The target is Heme-binding protein.

Target sequence: MAISLDEANKIVAGAIAKANELNIKINVAVVDAGGRLLAFNRMDGAIWGGAYGSQGKAVASAAFGRSSGELQERSESPIMKGILSAEGGHGIPSQGGLPVRRNGVVDGAVGVGGGTSQEDEDCSAAGIATIS

Starting nanobody, numbered sequentially along the chain like the target: EVQLVESGGGLVQPGGSLRLSCAASGFTGRPYYMAWFRQAPGKEREFVAESQIPPIIFYGASVVGRFTMSRDDSKNTVYLQMNSLRAEDTAVYYCAAIGPGSLSPEYDYWGQGTLVTVSS

Predicted starting complex, target first:
Amino acid sequence: MAISLDEANKIVAGAIAKANELNIKINVAVVDAGGRLLAFNRMDGAIWGGAYGSQGKAVASAAFGRSSGELQERSESPIMKGILSAEGGHGIPSQGGLPVRRNGVVDGAVGVGGGTSQEDEDCSAAGIATIS
Amino acid sequence: EVQLVESGGGLVQPGGSLRLSCAASGFTGRPYYMAWFRQAPGKEREFVAESQIPPIIFYGASVVGRFTMSRDDSKNTVYLQMNSLRAEDTAVYYCAAIGPGSLSPEYDYWGQGTLVTVSS
């Protein structure tokens, strides 16, 4: 089942609620299964570079159906570089993105930037939990 | 050697409860994606639940509201609490996992299964 706009907005709100709890400022992006943007918010005070970081982590997670943190170990491998280059260079295989995986199917992904790598991932997880 | 071992199956009356366990061993790291599937005789294997990075858990439509999945990372064990059991819940229940280093969305590891029979 594709991620609806309503679901994407819930994910964004959940990620930001977690960021407030952690006292950090984030960018959060939600993409569909093809890596195309569904929703995005930047918190006041979050760095604008995180708009690209959050979207890139989401794209990488969607492309592989795995967390972008799990991809990080292989980020310098020829196959990872080749795939991301062929995709257009948008994916960022760095911790903070998670697939929206439902009933064993990857429906899209969430990416967060602005905190530590673990904080970014925690925000993504809190966002996805709003629609679990 | 990676192993998934299910336990806790048995015979239960309709409306009853059972708790299944799946002990995981042999992984080089913690698998983030652990799931329960079930297969009744003559039917396709059906998704039951998947635990991901906490607090993310998804349930199949046929069990949502009745089954609760949980995990104990200190024991590398996931649980399936099955309440309000019905005859149609009768199946062999399988534990599955995606390896922590895998780049595939497919489940790499499967247990042997534990039988749950719901009958009067």
């Amino acid at each position: 089942m594709a991620i609806s706009l309503d679901e994407a907005n819930k994910i964004v709100a959940g990620a930001i609620a977690k960021a407030n709890e952690l006292n950090i400022k984030i960018n959060v992006a939600v993409v569909d299964a093809g890596g195309r943007l569904l929703a995005f918010n930047r918190m006041d005070g979050a760095i604008w570079g995180g708009a690209y970081g959050s979207q890139g982590k989401a794209v990488a997670s969607a492309a592989f159906g795995r967390s972008s943190g799990e991809l990080q170990e292989r980020s310098e491998s020829p196959i990872m570089k080749g795939i991301l280059s062929a995709e257009g260079g948008h994916g960022i295989p760095s911790q903070g993105g998670l697939p929206v995986r439902r009933n064993g199917v990857v429906d899209g992904a969430v990416g967060v930037g602005g905190g530590t790598s673990q904080e970014d991932e925690d925000c993504s997880a809190a966002g996805i939990a709003t629609i679990s | 050697e990676v192993q998934l071992v299910e336990s806790g199956g048995g015979l239960v009356q309709p409306g009853g409860s059972l708790r299944l366990s799946c002990a995981a061993s042999g992984f080089t790291g913690r698998p983030y994606y652990m799931a329960w599937f079930r297969q009744a005789p003559g039917k396709e294997r059906e998704f039951v639940a998947e635990s991901q990075i906490p607090p993310i858990i998804f349930y199949g439509a046929s069990v949502v509201g009745r089954f609760t999945m949980s995990r104990d990372d200190s024991k590398n064990t996931v649980y399936l609490q099955m309440n309000s059991l019905r005859a149609e819940d009768t199946a062999v229940y399988y534990c599955a996992a995606i390896g922590p280093g895998s780049l595939s969305p497919e489940y790499d590891y499967w247990g042997q299964g534990t039988l749950v029979t719901v009958s009067s």

The structures and binding outcomes here are all computed predictions, with no measurements behind them.

## Step 1: Tyr59His

The binder's Tyr59, in CDR2, only grazes the target's Asn103. Tyr59His leaves predicted affinity about as it is, and the parent stays. Histidine makes the same glancing contact, suggesting a peripheral position, although CDR3 loses some contact with the target's Arg66.

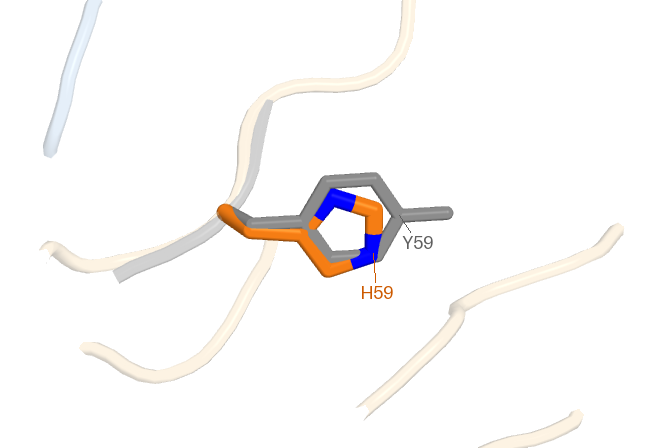
Tyr59His, with no target residue near enough to draw; close-ups show the old side chain in gray, the new in orange and target residues in blue. The close-ups each come from a single predicted structure, whose polar contacts are dashed; the text goes by what most predictions agree on, which may be fewer bonds.

## Step 2: Tyr33Asp + Phe58Leu

Tyr33 in CDR1 lies against the target's Arg101, while Phe58 in CDR2 covers its Arg101, Arg102, Ile128 and Ser132. The double mutant is predicted to bind far more loosely than the parent and is dropped. It has no reliable docked position. Removing both aromatic rings probably costs too much packing, but the blame cannot be divided.

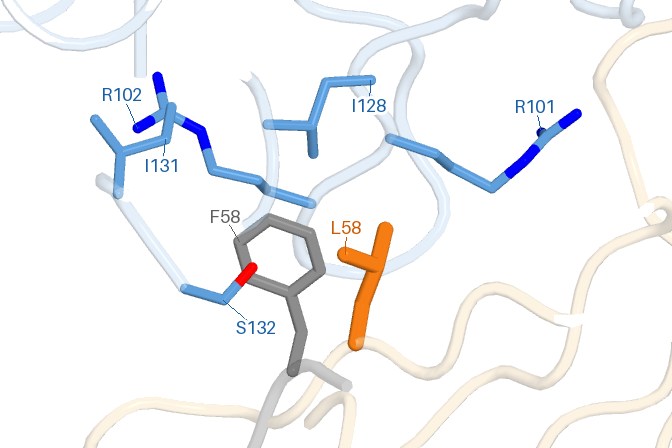
Phe58Leu, with the target's Arg101, Arg102, Ile128, Ile131 and Ser132.

## Step 3: Tyr33Trp + Tyr59Ile

Again the binder's Tyr33 starts against the target's Arg101, and Tyr59 at the fringe of Asn103. In the prediction this pair hurts badly, so the parent stands. No convincing complex emerges. Tryptophan may be too bulky, though β-branched isoleucine could also disturb CDR2.

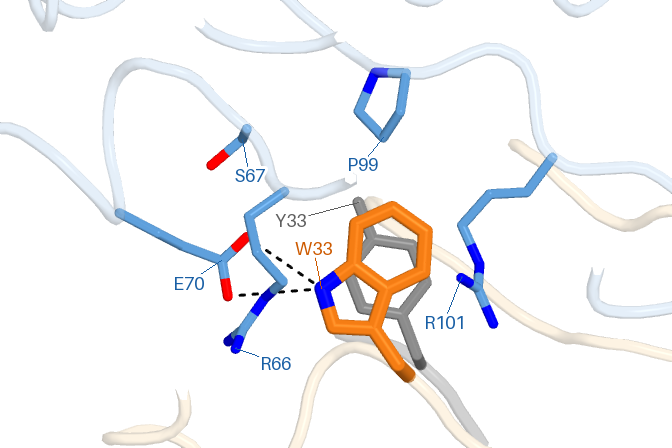
Tyr33Trp, with the target's Arg66, Ser67, Glu70, Pro99 and Arg101.

## Step 4: Pro55Phe

Pro55 in CDR2 rests on Ala129 in a target helix. The computed change in binding is a decrease, and the mutation is discarded. Phenylalanine finds no lasting contact, and the binder's Ile53 comes off the target's Leu98 and Glu121. Proline likely holds the loop in a shape that fits this surface.

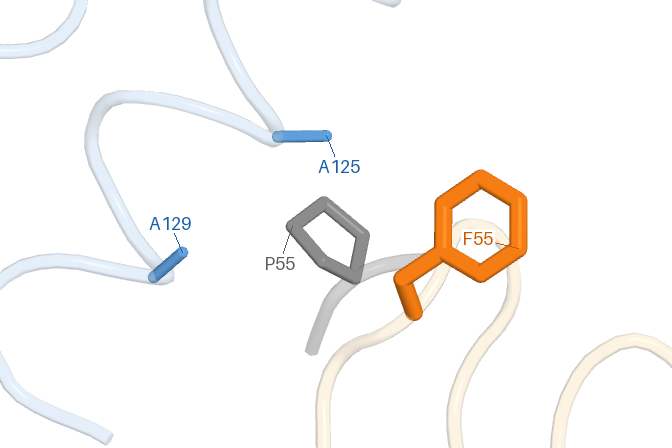
Pro55Phe, with the target's Ala125 and Ala129.

## Step 5: Glu50Gln

Glu50 in CDR2 packs against the target's Arg101 and forms a salt bridge with it. With Glu50Gln built in, the target is expected to find the binder a far looser partner, so glutamate stays. The variant cannot be placed with confidence. Glutamine is nearly the same size but neutral, which points to the charge pair as an anchor.

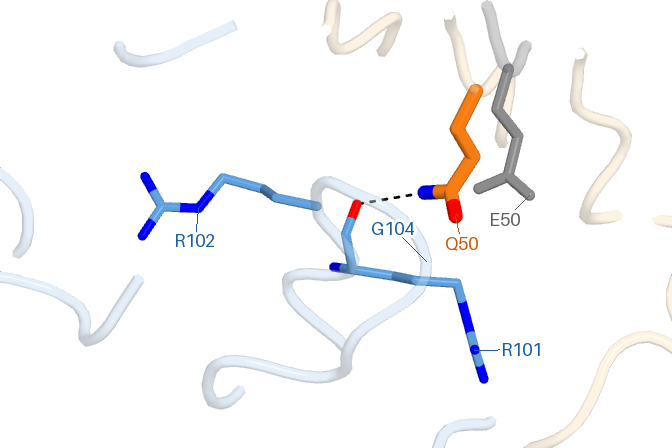
Glu50Gln, with the target's Arg101, Arg102 and Gly104.

## Step 6: Tyr32Arg + Pro100Gln

Tyr32 in CDR1 brushes the target's Glu70, and Pro100 in CDR3 only skims its Arg66 and Glu70. Together the mutations improve predicted affinity, and this design becomes the parent. Arg32 packs against Glu70 and forms a salt bridge with the target's Glu121, while Gln100 remains marginal, near Arg66 and Arg74. The binder's Tyr107 also gains contact with the target's Gly104. A positive charge beside an acidic patch is the plausible explanation, but neither mutation is tested alone.

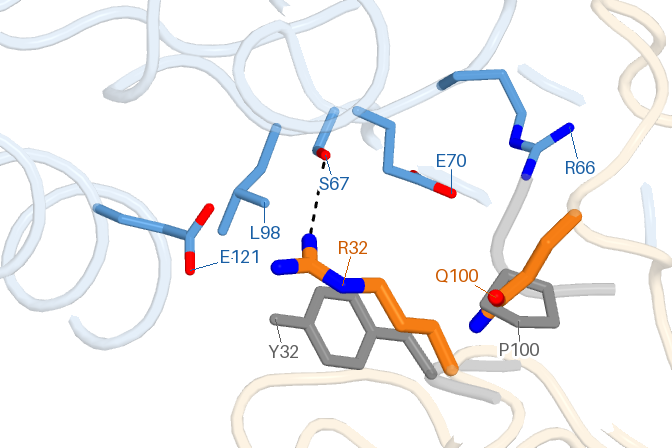
Tyr32Arg + Pro100Gln, with the target's Arg66, Ser67, Glu70, Leu98 and Glu121.

## Step 7: Ile56Tyr + Gly99Arg

Ile56 in CDR2 sits on the target's helical Ala125 and Ile128, and Gly99 in CDR3 hydrogen-bonds through its backbone to the target's Arg66. This variant is modelled as a much looser binder than the parent and is set aside. Its placement is uncertain. Tyrosine could crowd the helix, and arginine could clash with or repel Arg66; either might suffice.

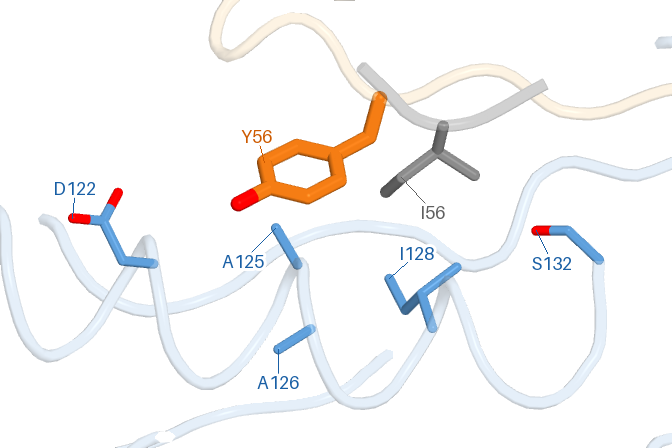
Ile56Tyr, with the target's Asp122, Ala125, Ala126, Ile128 and Ser132.

## Step 8: Ile53Leu + Ile98Glu

In this parent, Ile53 in CDR2 just reaches the target's Leu98, and Ile98 in CDR3 lightly touches its Arg66 and Arg101. The change seems to hurt predicted binding and is not kept. Locally it looks attractive: Leu53 packs on Leu98 and Glu121, and Glu98 forms salt bridges with both arginines. However, the binder's Ser104 and Pro105 lose their backbone hydrogen bonds to those same arginines, and framework Phe47 leaves the target's Gly104. The new charge pairs may displace better interactions, though Leu53 could contribute too.

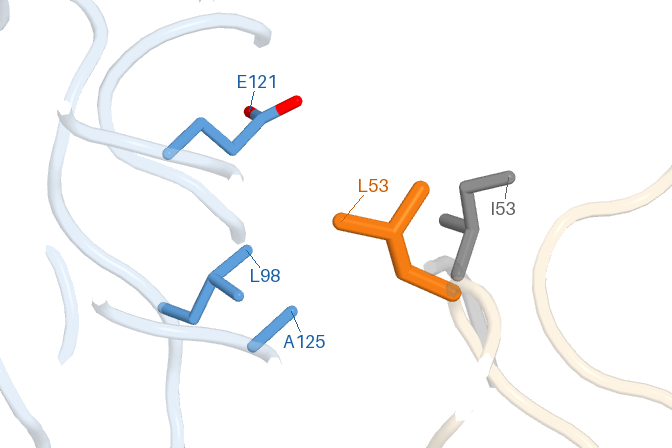
Ile53Leu, with the target's Leu98, Glu121 and Ala125.

## Step 9: Phe58Ile

The binder's Phe58 now spans the target's Arg101, Arg102, Ile128, Ile131 and Ser132. Computed binding goes down with Phe58Ile, so the ring is retained. Isoleucine reaches only Arg102 and Ser132. Being hydrophobic is apparently not enough; covering the target's isoleucines seems to take a broader, longer side chain.

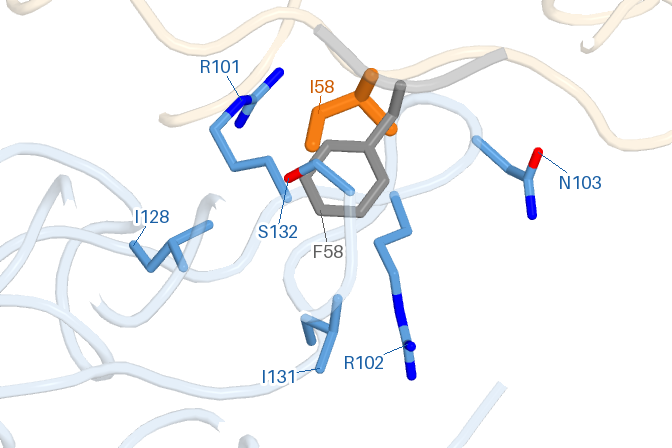
Phe58Ile, with the target's Arg101, Arg102, Asn103, Ile128, Ile131 and Ser132.

## Step 10: Tyr107Asn

Tyr107 in CDR3 hydrogen-bonds to the target's Arg101 and lies against its Gly104. Given Tyr107Asn, the target is predicted to find a looser partner, and the parent is unchanged. Asparagine scarcely reaches Arg101, and the binder's Phe47 and Ser104 also lose contacts. It can hydrogen-bond, but is probably too short to stand in for tyrosine.

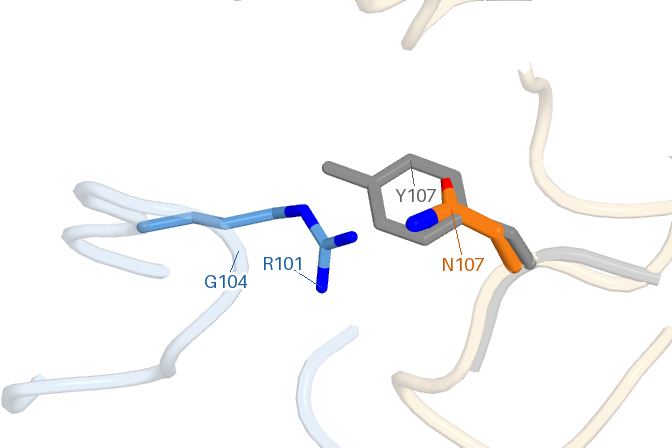
Tyr107Asn, with the target's Arg101 and Gly104.

## Step 11: Gly101Ser

The binder's Gly101, in CDR3, makes a backbone hydrogen bond to the target's Arg74. Gly101Ser raises predicted affinity and is carried forward. Serine keeps that bond and adds no new contact, so the contacts do not explain the gain. It may simply make the loop less floppy.

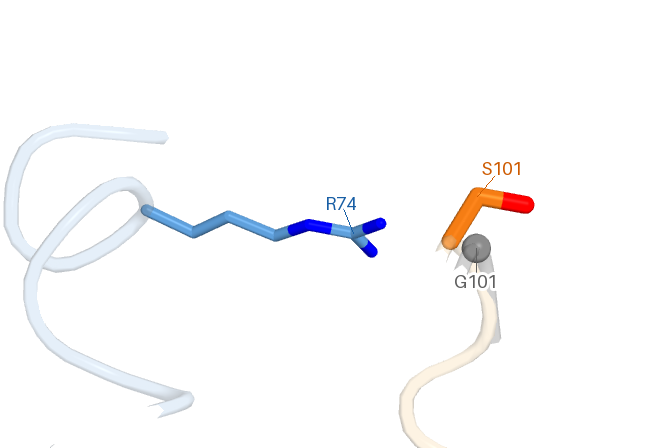
Gly101Ser, with the target's Arg74.

## Step 12: Tyr107Glu

The binder's Tyr107 still engages the target's Arg101 and Gly104. The glutamate variant is computed to be a far looser binder than the parent and is rejected. It yields no trustworthy pose, despite offering a charge complementary to Arg101. Taken with asparagine, this suggests that the ring's reach and packing matter more than polarity alone.

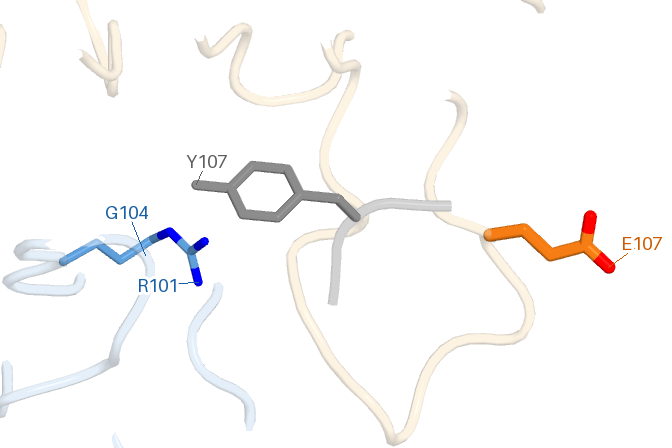
Tyr107Glu laid onto the parent's pose, with the target's Arg101 and Gly104.

## Step 13: Pro105Val

Pro105 in CDR3 packs against the target's Gly65, and its backbone hydrogen-bonds to the target's Arg101. The change appears to hurt modelled binding severely, so proline stays. Valine preserves both interactions, and the binder's Gln52 and Phe58 even gain contact with Arg101. Its Tyr33, though, loses packing on the target's Arg66 and hydrogen bonds to Glu70 and the Ser67 backbone. Proline's rigidity may set how the neighboring loop meets the target.

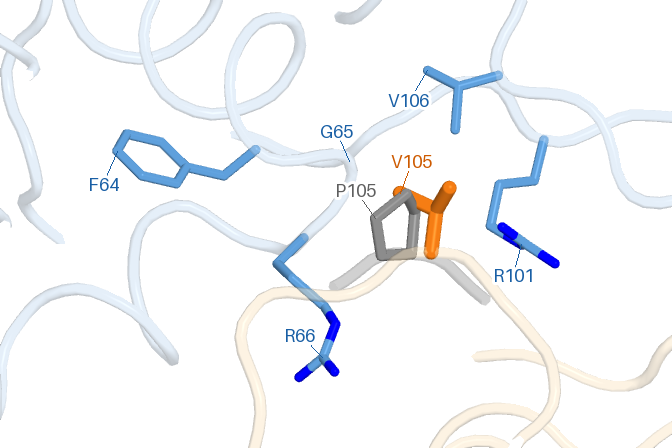
Pro105Val, with the target's Phe64, Gly65, Arg66, Arg101 and Val106.

## Step 14: Ile56Val

The binder's Ile56 rests on the target's Ala125 and Ile128. The predicted change in binding is an increase, making this the new parent. Valine holds both contacts with one methylene less. Nearby, the binder's Pro54 settles onto the target's Leu98, Glu121 and Ala125, while Ile53 leaves Leu98 and Glu121 and Gln52 stops packing on the target's Pro99. The smaller side chain probably lets CDR2 seat better against the helix.

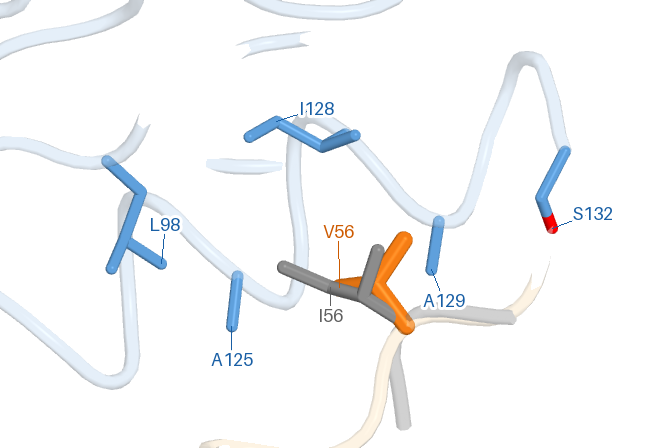
Ile56Val, with the target's Leu98, Ala125, Ile128, Ala129 and Ser132.

## Step 15: Tyr33Val + Leu103Asp

The binder's Tyr33 packs on the target's Arg66, Glu70 and Arg101 and hydrogen-bonds to Glu70 and the Ser67 backbone. Leu103 in CDR3 nestles against the target's Phe64, Leu71 and Arg74. With both mutations, the target is expected to find a much looser partner, and neither is kept. No dependable complex is predicted. Valine lacks tyrosine's ring and hydroxyl, and aspartate would put charge on a largely greasy patch, so both are suspects.

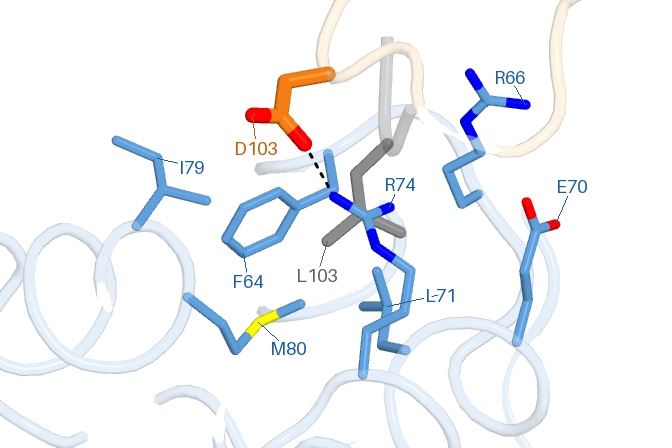
Leu103Asp, with the target's Phe64, Arg66, Glu70, Leu71, Arg74, Ile79 and Met80.

## Step 16: Ile98Met

The binder's Ile98 makes only light contact with the target's Arg66 and Arg101. Ile98Met leaves predicted affinity essentially unchanged, and the parent remains. Methionine packs on both arginines, and the binder's Leu103 gains a backbone hydrogen bond to Arg66. These extra contacts bring no evident benefit.

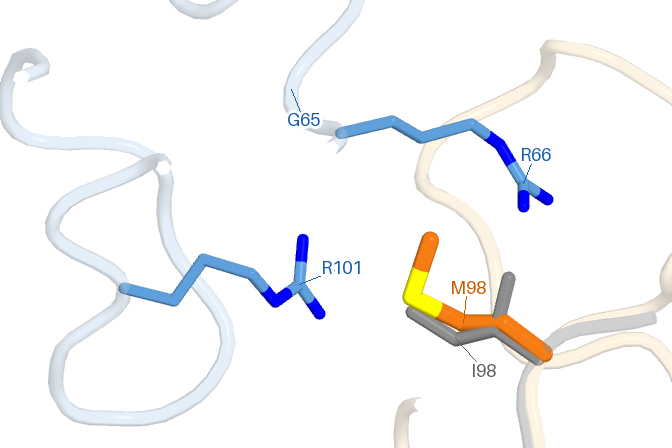
Ile98Met, with the target's Gly65, Arg66 and Arg101.

## What the target wants

The best design comes from step 14 and carries Tyr32Arg + Ile56Val + Pro100Gln + Gly101Ser. It is predicted to bind far better than the starting nanobody, with a confidently modelled interface.

Final sequence: EVQLVESGGGLVQPGGSLRLSCAASGFTGRPRYMAWFRQAPGKEREFVAESQIPPVIFYGASVVGRFTMSRDDSKNTVYLQMNSLRAEDTAVYYCAAIGQSSLSPEYDYWGQGTLVTVSS

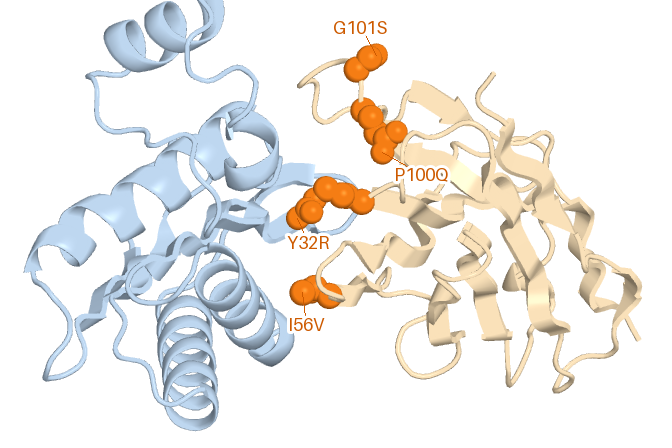
The final complex, with the target in pale blue, the binder in pale orange and the side chains that differ from the start as orange spheres.

The predictions favor a binder built around the target's Arg101 and Arg66. Arg101 takes a negative charge from Glu50, a hydrogen bond from Tyr107 and packing from Tyr33, whose role is inferred from contacts because it is never mutated alone. Arg66 is held by the CDR3 backbone at Gly99, Ser102 and Ser104. That loop does best with proline at 105 and serine rather than glycine at 101.

Around this core, the models favor a positive Arg32, introduced together with Gln100, between the target's Glu70 and Glu121. The hydrophobic patches take side chains of matching size: small Val56 on the target's Ala125 and Ile128, aromatic Phe58 across Ile128 and Ile131, and Leu103 against Phe64 and Leu71.

The predictions argue against neutralizing the binder's Glu50, giving up the rings at 58 or 107, or replacing the prolines at 55 and 105. Adding acids just because the target offers arginines does not pay in the variants tried, and extra contacts alone are a poor guide to predicted affinity.